# Fitting a nanobody to a bacterial thioredoxin domain

How does a binder grip a surface where charged side chains, nonpolar groups and exposed backbone lie side by side? Covering nonpolar surface is usually favorable, but polar groups that lose their water need new partners. A site on a bacterial thioredoxin domain-containing protein poses this problem to a nanobody.

Target sequence: MNAPYETAQPSRAELDALRGPTLVEFGTNWCGICKAAQPLIGEALAEAPTLRHLKVEDGSGRPLGRSFGVKLWPTLIFLRDGREIARLVRPDSAAAIRDQLAQLGGGAA

Starting nanobody: QLQLVESGGGLVQAGGSMRLSCAASRNIIDYYMGWHRQAPGKQRELVAKIWFSSPYYADSVKGRFTISRDNTKNTVYLQMNSLKVEDTAVYYCAARDFSTYRDYWGQGTQVTVSS

The two are predicted to dock like this:
């Protein structure tokens, strides 16, 4: 997944209202750690090709990342029916991401 | 396959208004939608995009253009006010799938602003 982080962003209320599984990835397009994570994220998501995956630019004054308390980039937030069930900060393996994707798809309420 | 068809382009005097429409062949709820434009001899550039209900505008059009979407009609609009000759371009509707991040483009519609 090499798409850029988007400067336009949904509101927190819009994310809270989503149904089903969503991955929200916070980061910046200039962040070296974000760039290094992209192959790992892409590998993990190859096994979840229909997963809603929102890439949101974060930074000073940006309300969505602030509402999730994002402190480091990239941060992956796993939502089920708008509720955060897990997060990974600066993931360093595709396996860690895949494990969370399995939890996201396998027992949702 | 998502198909996008633009309409509403044409000739308009500077200072005038025009509304572009983009009809999608499928439900657009899981896409972010946008408008790009390409003037002769220039690269295609983003004009506006909308994520859910949150719009974003290029600096050159901010305050003059408004993007909106009607998910029940699978349609995206670009309201263009206070048009300038510099707004003359082919305007393209674009969509990007939240899952695959595949891009879809319309055929384009010509907007010509005369002084």
């Amino acid at each position: 997944m090499n798409a850029p982080y988007e400067t336009a962003q949904p509101s927190r209320a819009e994310l809270d209202a989503l149904r089903g599984p969503t991955l929200v990835e916070f980061g910046t397009n200039w962040c070296g750690i974000c760039k290094a994570a992209q192959p790992l994220i892409g590998e993990a998501l190859a096994e979840a090709p229909t997963l809603r995956h929102l890439k949101v630019e974060d930074g000073s004054g940006r309300p969505l990342g602030r509402s999730f308390g994002v402190k480091l980039w990239p941060t992956l937030i796993f939502l089920r029916d708008g509720r955060e069930i897990a997060r990974l900060v600066r993931p360093d393996s595709a396996a860690a991401i895949r494990d969370q994707l399995a939890q996201l798809g396998g027992g949702a309420a | 396959q998502l198909q996008l068809v633009e309409s509403g382009g044409g000739l308009v005097q500077a200072g005038g208004s025009m509304r572009l429409s983009c009809a999608a062949s499928r439900n657009i709820i899981d896409y972010y939608m946008g408008w790009h434009r390409q003037a002769p001899g220039k690269q295609r550039e983003l004009v506006a995009k909308i994520w859910f209900s949150s719009p974003y505008y290029a600096d050159s059009v901010k305050g003059r253009f408004t993007i909106s979407r009607d998910n029940t009609k699978n349609t995206v609009y670009l309201q263009m006010n206070s048009l300038k000759v510099e707004d003359t371009a082919v305007y393209y509707c674009a969509a990007r799938d939240f899952s695959t991040y595949r891009d879809y483009w319309g055929q384009g519609t010509q907007v010509t602003v005369s002084s």

All structures and binding effects described here come from computation, and none has been measured in a laboratory. Numbering is sequential along each chain and follows no antibody scheme. Each round mutates one of the nanobody's binding loops (CDRs) and compares the result with the parent, the best design so far.

## Round 1: Tyr56Glu

Tyr56 in CDR2 rests against target Thr7 and Ala8. With glutamate here, the nanobody is predicted to bind more tightly, and the mutation is kept. Glu56 trades the ring's packing for a hydrogen bond to Thr7, which suggests that a polar partner suits this part of the target loop.

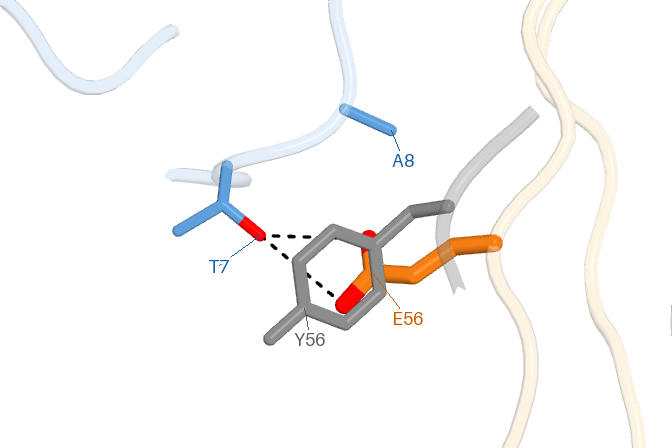
Tyr56Glu beside target Thr7 and Ala8, with the old side chain gray, the new one orange and target residues blue. These views use one predicted model apiece and draw its polar contacts as dashes; the text follows the consensus of the predictions, so the two can differ.

## Round 2: Ser54His

In this parent, Ser54 of CDR2 only grazes target Ala8 and Gln9. Histidine ranks about the same, so serine stays. His54 lies against target Gln9 and Pro10 and hydrogen-bonds to Glu14. These gains may merely offset the cost of removing water from a larger polar group.

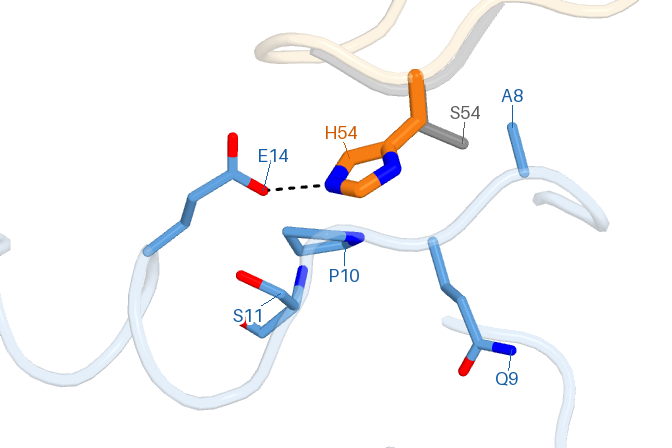
Ser54His with target Ala8, Gln9, Pro10 and Glu14.

## Round 3: Trp51Phe

Trp51 in CDR2 sits among target Glu6, Ala8, Gln9, Pro10, Leu54 and Val56. The calculation favors phenylalanine, which is carried forward. Phe51 touches the same residues, so the contacts alone do not explain the gain. Its smaller, wholly nonpolar ring may fit the space more easily.

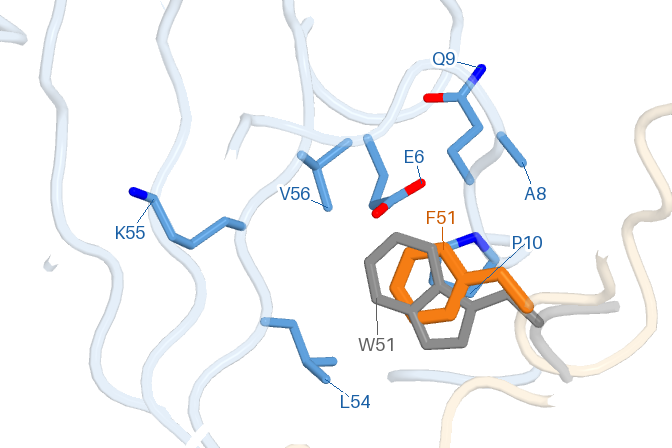
Trp51Phe among target Glu6, Ala8, Gln9, Pro10, Leu54 and Val56.

## Round 4: Ser53Ile

Ser53 in CDR2 hydrogen-bonds to Glu14, on a target helix, through both its backbone and its hydroxyl. The isoleucine variant ranks far lower and is dropped. No reliable bound structure emerges for it. A likely cause is that a branched hydrocarbon crowds the carboxylate while depriving it of a hydrogen bond donor.

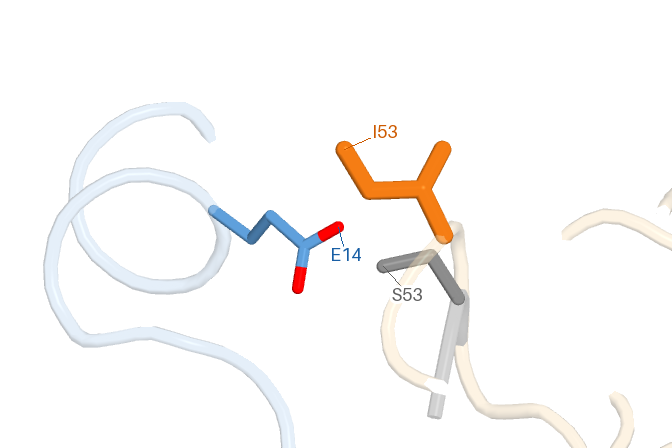
Ser53Ile beside target Glu14.

## Round 5: Phe98Gln

Phe98 in CDR3 lies against target Arg52 and Leu54, and its backbone hydrogen-bonds to that of target His53. Glutamine leaves the ranking essentially unchanged, and the parent stands.

Gln98 keeps the backbone bond and the Leu54 contact but leaves Arg52. Nanobody Phe51 and Phe52 lose some packing, while nanobody Asp30 settles against target Arg52 and Ser54 against target Ala8. The gains and losses may roughly cancel in this parent.

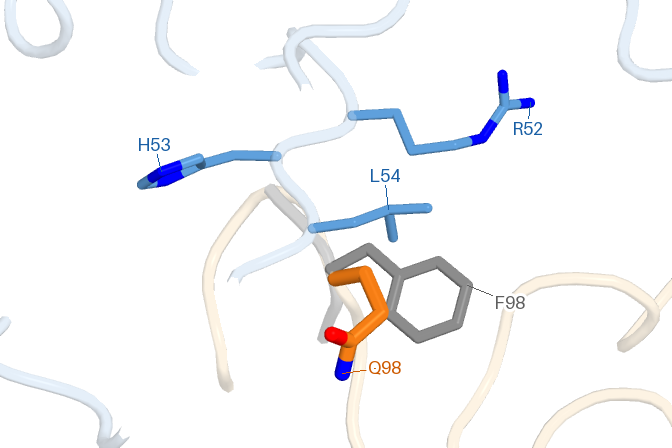
Phe98Gln with target Arg52, His53 and Leu54.

## Round 6: Phe51Tyr

This mutation adds a hydroxyl to the CDR2 ring that contacts target Glu6, Ala8, Gln9, Pro10, Leu54 and Val56. The variant is predicted to bind more weakly and is set aside. Tyr51 loses touch with Glu6 and Val56, perhaps because the ring shifts to accommodate its polar tip.

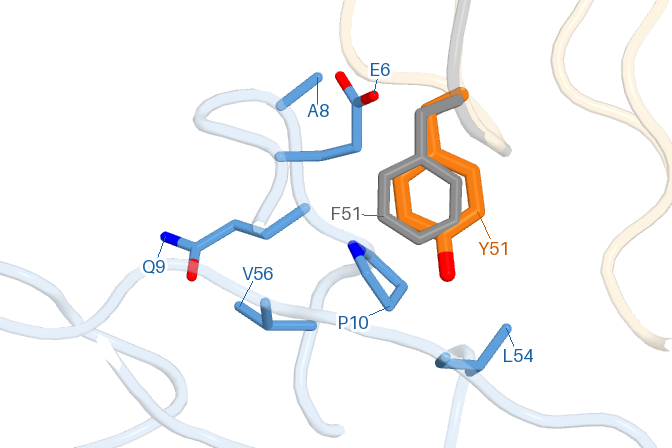
Phe51Tyr among target Glu6, Ala8, Gln9, Pro10, Leu54 and Val56.

## Round 7: Phe52Asp

Phe52 in CDR2 covers target Pro10, Glu14, Leu18 and Leu54. Aspartate is strongly disfavored by the calculation, so phenylalanine remains. The variant cannot be placed on the target with confidence. Presumably the short acid leaves a largely nonpolar patch uncovered and brings a negative charge toward Glu14.

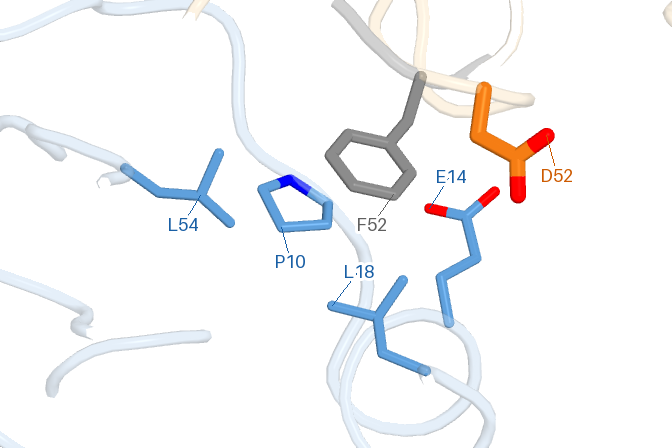
Phe52Asp with target Pro10, Glu14, Leu18 and Leu54.

## Round 8: Ser54Val

Valine replaces the CDR2 serine that lightly brushes target Ala8 and Gln9. The design ranks lower and is not kept. Val54 does pack against Ala8, but this small nonpolar contact apparently fails to make up for a side chain that can form hydrogen bonds.

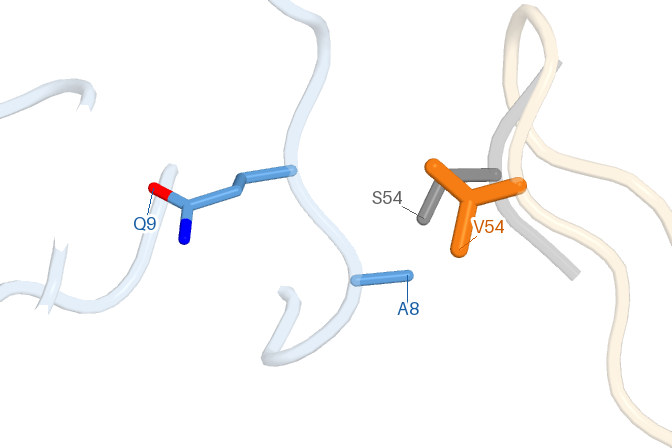
Ser54Val beside target Ala8 and Gln9.

## Round 9: Asp97Ser

Asp97 in CDR3 has no lasting contact with the target. The serine variant is predicted to bind more tightly and becomes the parent. Ser97 makes no lasting contact either, so direct interactions cannot explain the result. Removing the charge might alter the loop's preferred shape or its electrostatics.

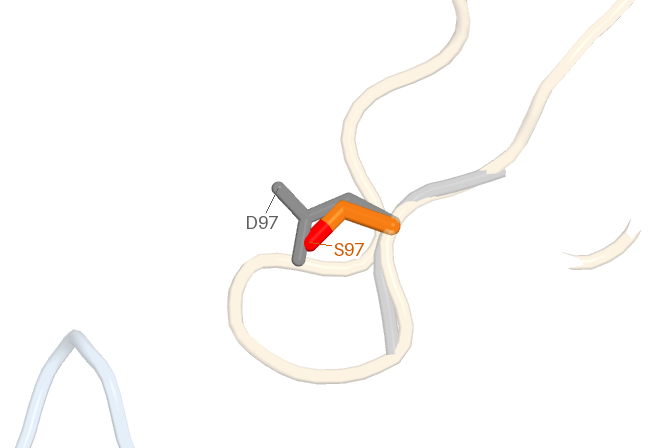
Asp97Ser, with no target residue near enough to be drawn.

## Round 10: Asp103Tyr

Asp103, further along CDR3, also lacks a steady partner on the target. Tyrosine ranks about level with the parent and is not adopted. The new ring finds no partner, which probably explains why so large a chemical change has so little effect.

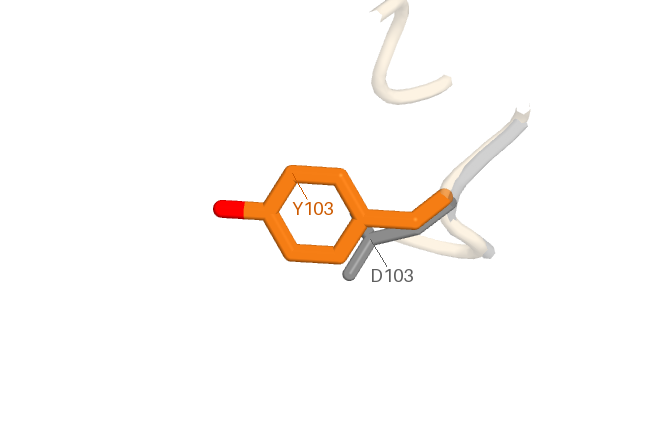
Asp103Tyr, with no target residue within drawing range.

## Round 11: Phe98Gln

Glutamine again replaces the CDR3 ring lying on target Arg52 and Leu54, now in a parent carrying Ser97. It ranks far lower and is discarded. Gln98 retains the backbone bond to target His53 and the Leu54 contact but loses Arg52, and nanobody Phe51 loses target Glu6 and Val56.

These losses also occur in round 5, so they do not explain the different outcome. The parents differ only at neighboring position 97, suggesting that the benefit of Ser97 depends on Phe98. A result in one parent need not transfer to another.

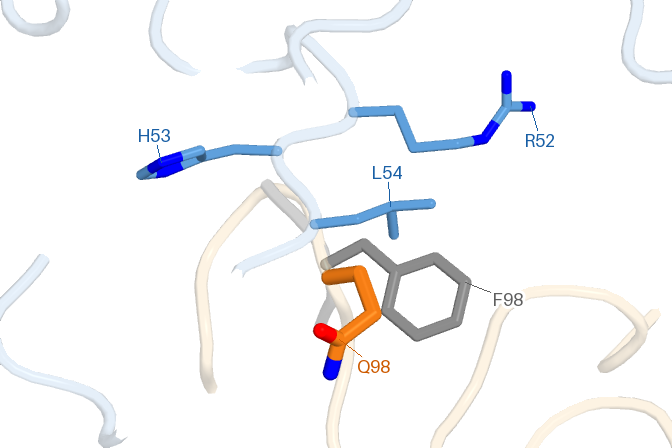
Phe98Gln alongside target Arg52, His53 and Leu54.

## Round 12: Phe98Asn

A shorter amide now takes the place of Phe98 against target Arg52 and Leu54. Predicted binding is much weaker, and the parent is retained. Asn98 holds the backbone bond to target His53 and touches Leu54, but leaves Arg52, while nanobody Phe51 and Phe52 lose packing. Despite some new contacts elsewhere, this parent seems to need the ring as well as the backbone pairing.

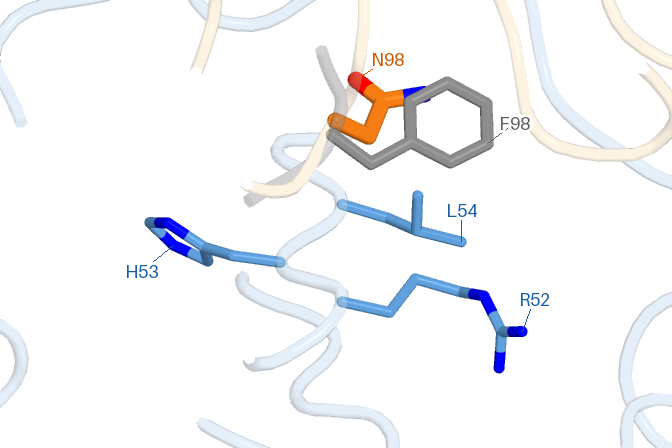
Phe98Asn with target Arg52, His53 and Leu54.

## Round 13: Phe51Tyr

Tyrosine returns in the Ser97 parent, where Phe51 still contacts target Glu6, Ala8, Gln9, Pro10, Leu54 and Val56. The calculation strongly disfavors it, and Phe51 stays. Tyr51 keeps Glu6 this time but again loses Val56. Both tyrosine and tryptophan trail phenylalanine, consistent with a snug site that prefers a ring without polar atoms.

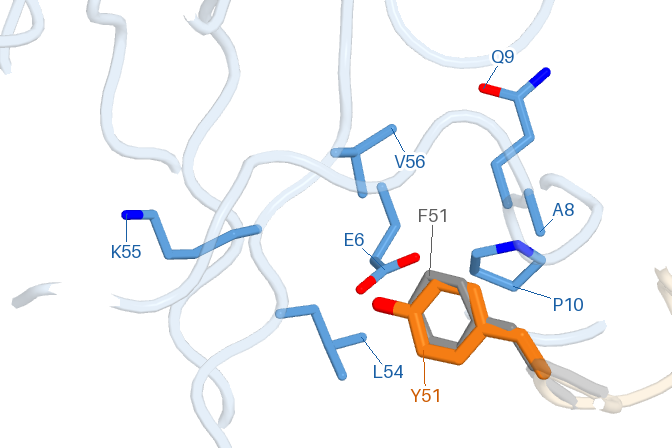
Phe51Tyr surrounded by target Glu6, Ala8, Gln9, Pro10, Leu54 and Val56.

## Round 14: Tyr101Thr

Tyr101 in CDR3 packs against target Met1, Ala3 and His53 and hydrogen-bonds to the backbone of His53 and Lys55. With threonine, the design is predicted to bind far more weakly and is rejected. Thr101 only skims Met1. It still has a hydroxyl, but probably lacks the reach to deliver it to the target strand.

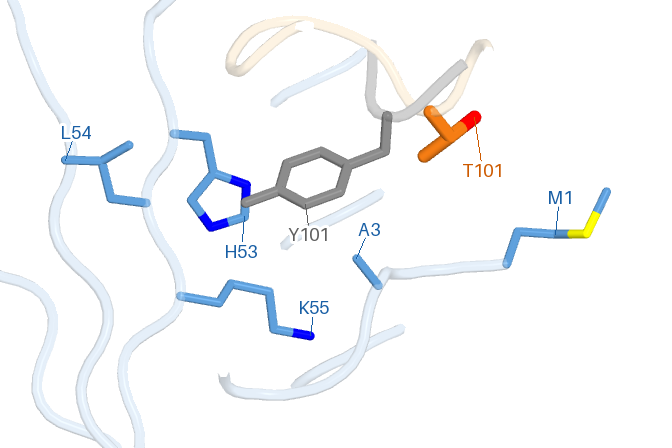
Tyr101Thr with target Met1, Ala3, His53 and Lys55.

## Round 15: Ser54Leu

In the current parent, Ser54 of CDR2 hydrogen-bonds to the backbone of target Gln9. Leucine ranks far lower, so serine is retained. Leu54 makes only glancing contact with Gln9, and nanobody Phe51 loses target Glu6 and Val56. Besides removing the hydrogen bond, the added bulk may unsettle nearby packing.

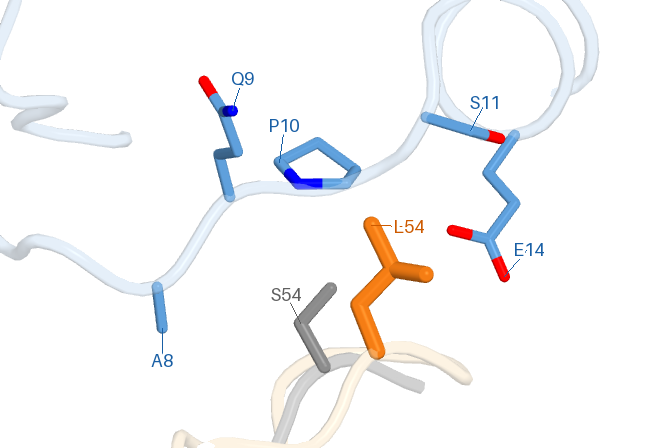
Ser54Leu near target Ala8, Gln9, Pro10 and Glu14.

## Round 16: Asp30Glu

Asp30 in CDR1 forms a salt bridge with target Arg52. Lengthening it to glutamate is disfavored by the calculation, and the parent stands. The salt bridge survives, and nanobody Glu56 gains a hydrogen bond to the backbone of target Ala8, so the contacts offer no clear explanation. The more flexible side chain may cost more to hold in place.

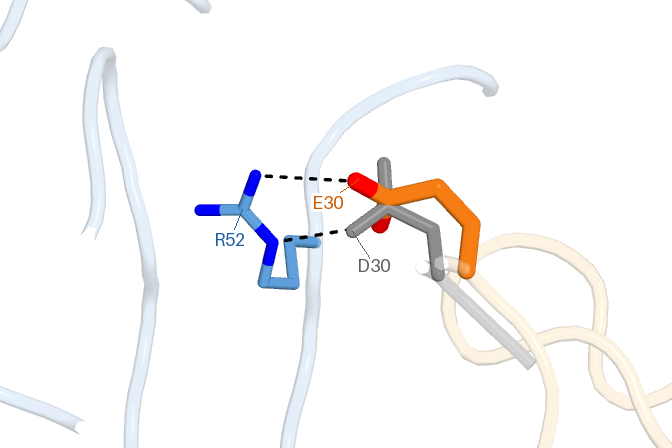
Asp30Glu beside target Arg52.

## Round 17: Tyr32Trp

Tyr32 in CDR1 leans on target Glu6. Tryptophan is predicted to bind about equally well and is not carried forward. Trp32 makes the same contact, while nanobody Tyr101 loses its bond to the backbone of target Lys55. Either aromatic ring appears adequate here.

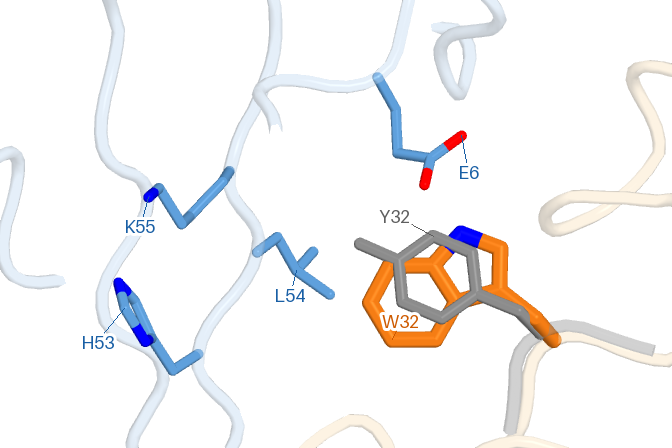
Tyr32Trp with target Glu6, His53, Leu54 and Lys55.

## Round 18: Ser99Trp

Ser99 in CDR3 sits against Thr50 in a target loop. The tryptophan variant ranks lower and is dropped. Trp99 spreads over target Thr50, Leu51 and Arg52, so lost contact is not the cause. Fitting the large ring may strain the loop or shield polar groups from water.

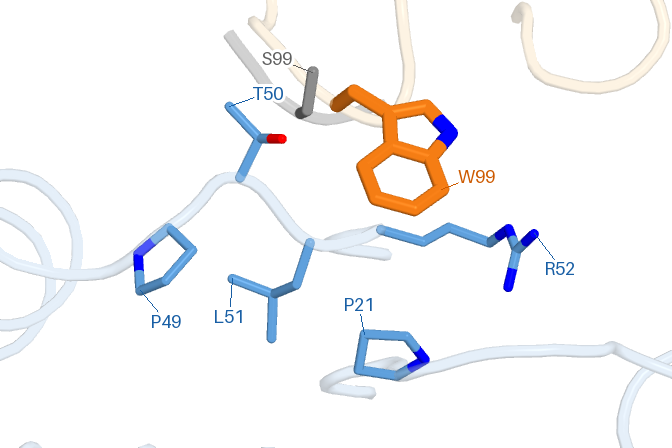
Ser99Trp near target Pro49, Thr50, Leu51 and Arg52.

## Round 19: Ser54Gly

Glycine removes the CDR2 side chain that bonds to the backbone of target Gln9. The variant is predicted to bind much more weakly, leaving the parent in place. Gly54 hardly meets target Ala8 and Gln9, and nanobody Tyr101 loses its bond to the backbone of target Lys55.

Of the replacements at position 54, only histidine holds level with its parent. This suggests that hydrogen bonding matters more than size, though glycine may also loosen the loop.

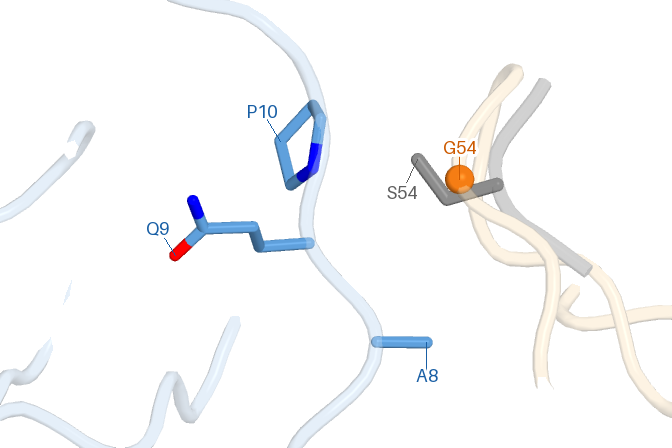
Ser54Gly beside target Ala8, Gln9 and Pro10.

## The resulting design

The best design is Trp51Phe + Tyr56Glu + Asp97Ser. It ranks far higher than the starting nanobody, and its interface is predicted with confidence.

Final nanobody: QLQLVESGGGLVQAGGSMRLSCAASRNIIDYYMGWHRQAPGKQRELVAKIFFSSPEYADSVKGRFTISRDNTKNTVYLQMNSLKVEDTAVYYCAARSFSTYRDYWGQGTQVTVSS

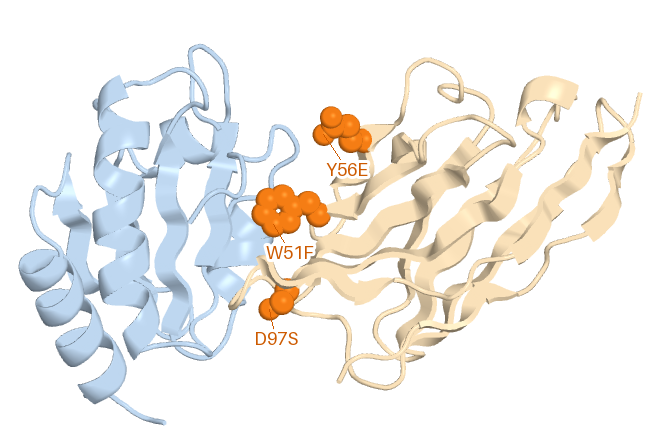
The whole final complex, with the target pale blue, the nanobody pale orange and the side chains changed by Trp51Phe + Tyr56Glu + Asp97Ser as orange spheres.

## What this target wants from a binder

The predictions favor an aromatic core. Nanobody Phe51, Phe52 and Phe98 gather around target Leu54, while nanobody Tyr101 combines packing near the target's N-terminus with hydrogen bonds to its strand. At position 51, phenylalanine is preferred to both larger rings.

Around that core, the calculation favors short polar side chains: Ser53 for target Glu14, Ser54 for the backbone of target Gln9, and Asp30 for target Arg52. Target Glu6 pairs with nanobody Lys49 and rests against an aromatic ring at position 32.

Two preferences are harder to explain. Glutamate outranks tyrosine at nanobody position 56, yet the final model shows it near the like charge of target Glu6, without its earlier bond to Thr7. Serine outranks aspartate at position 97 with no steady target contact at all.

The predictions argue against replacing the core rings with small polar or charged groups, including Phe98 once Ser97 is present. They also disfavor giving up the hydrogen-bonding side chains at positions 53 and 54, lengthening Asp30, and placing tryptophan at position 99, where broader contact comes with weaker predicted binding.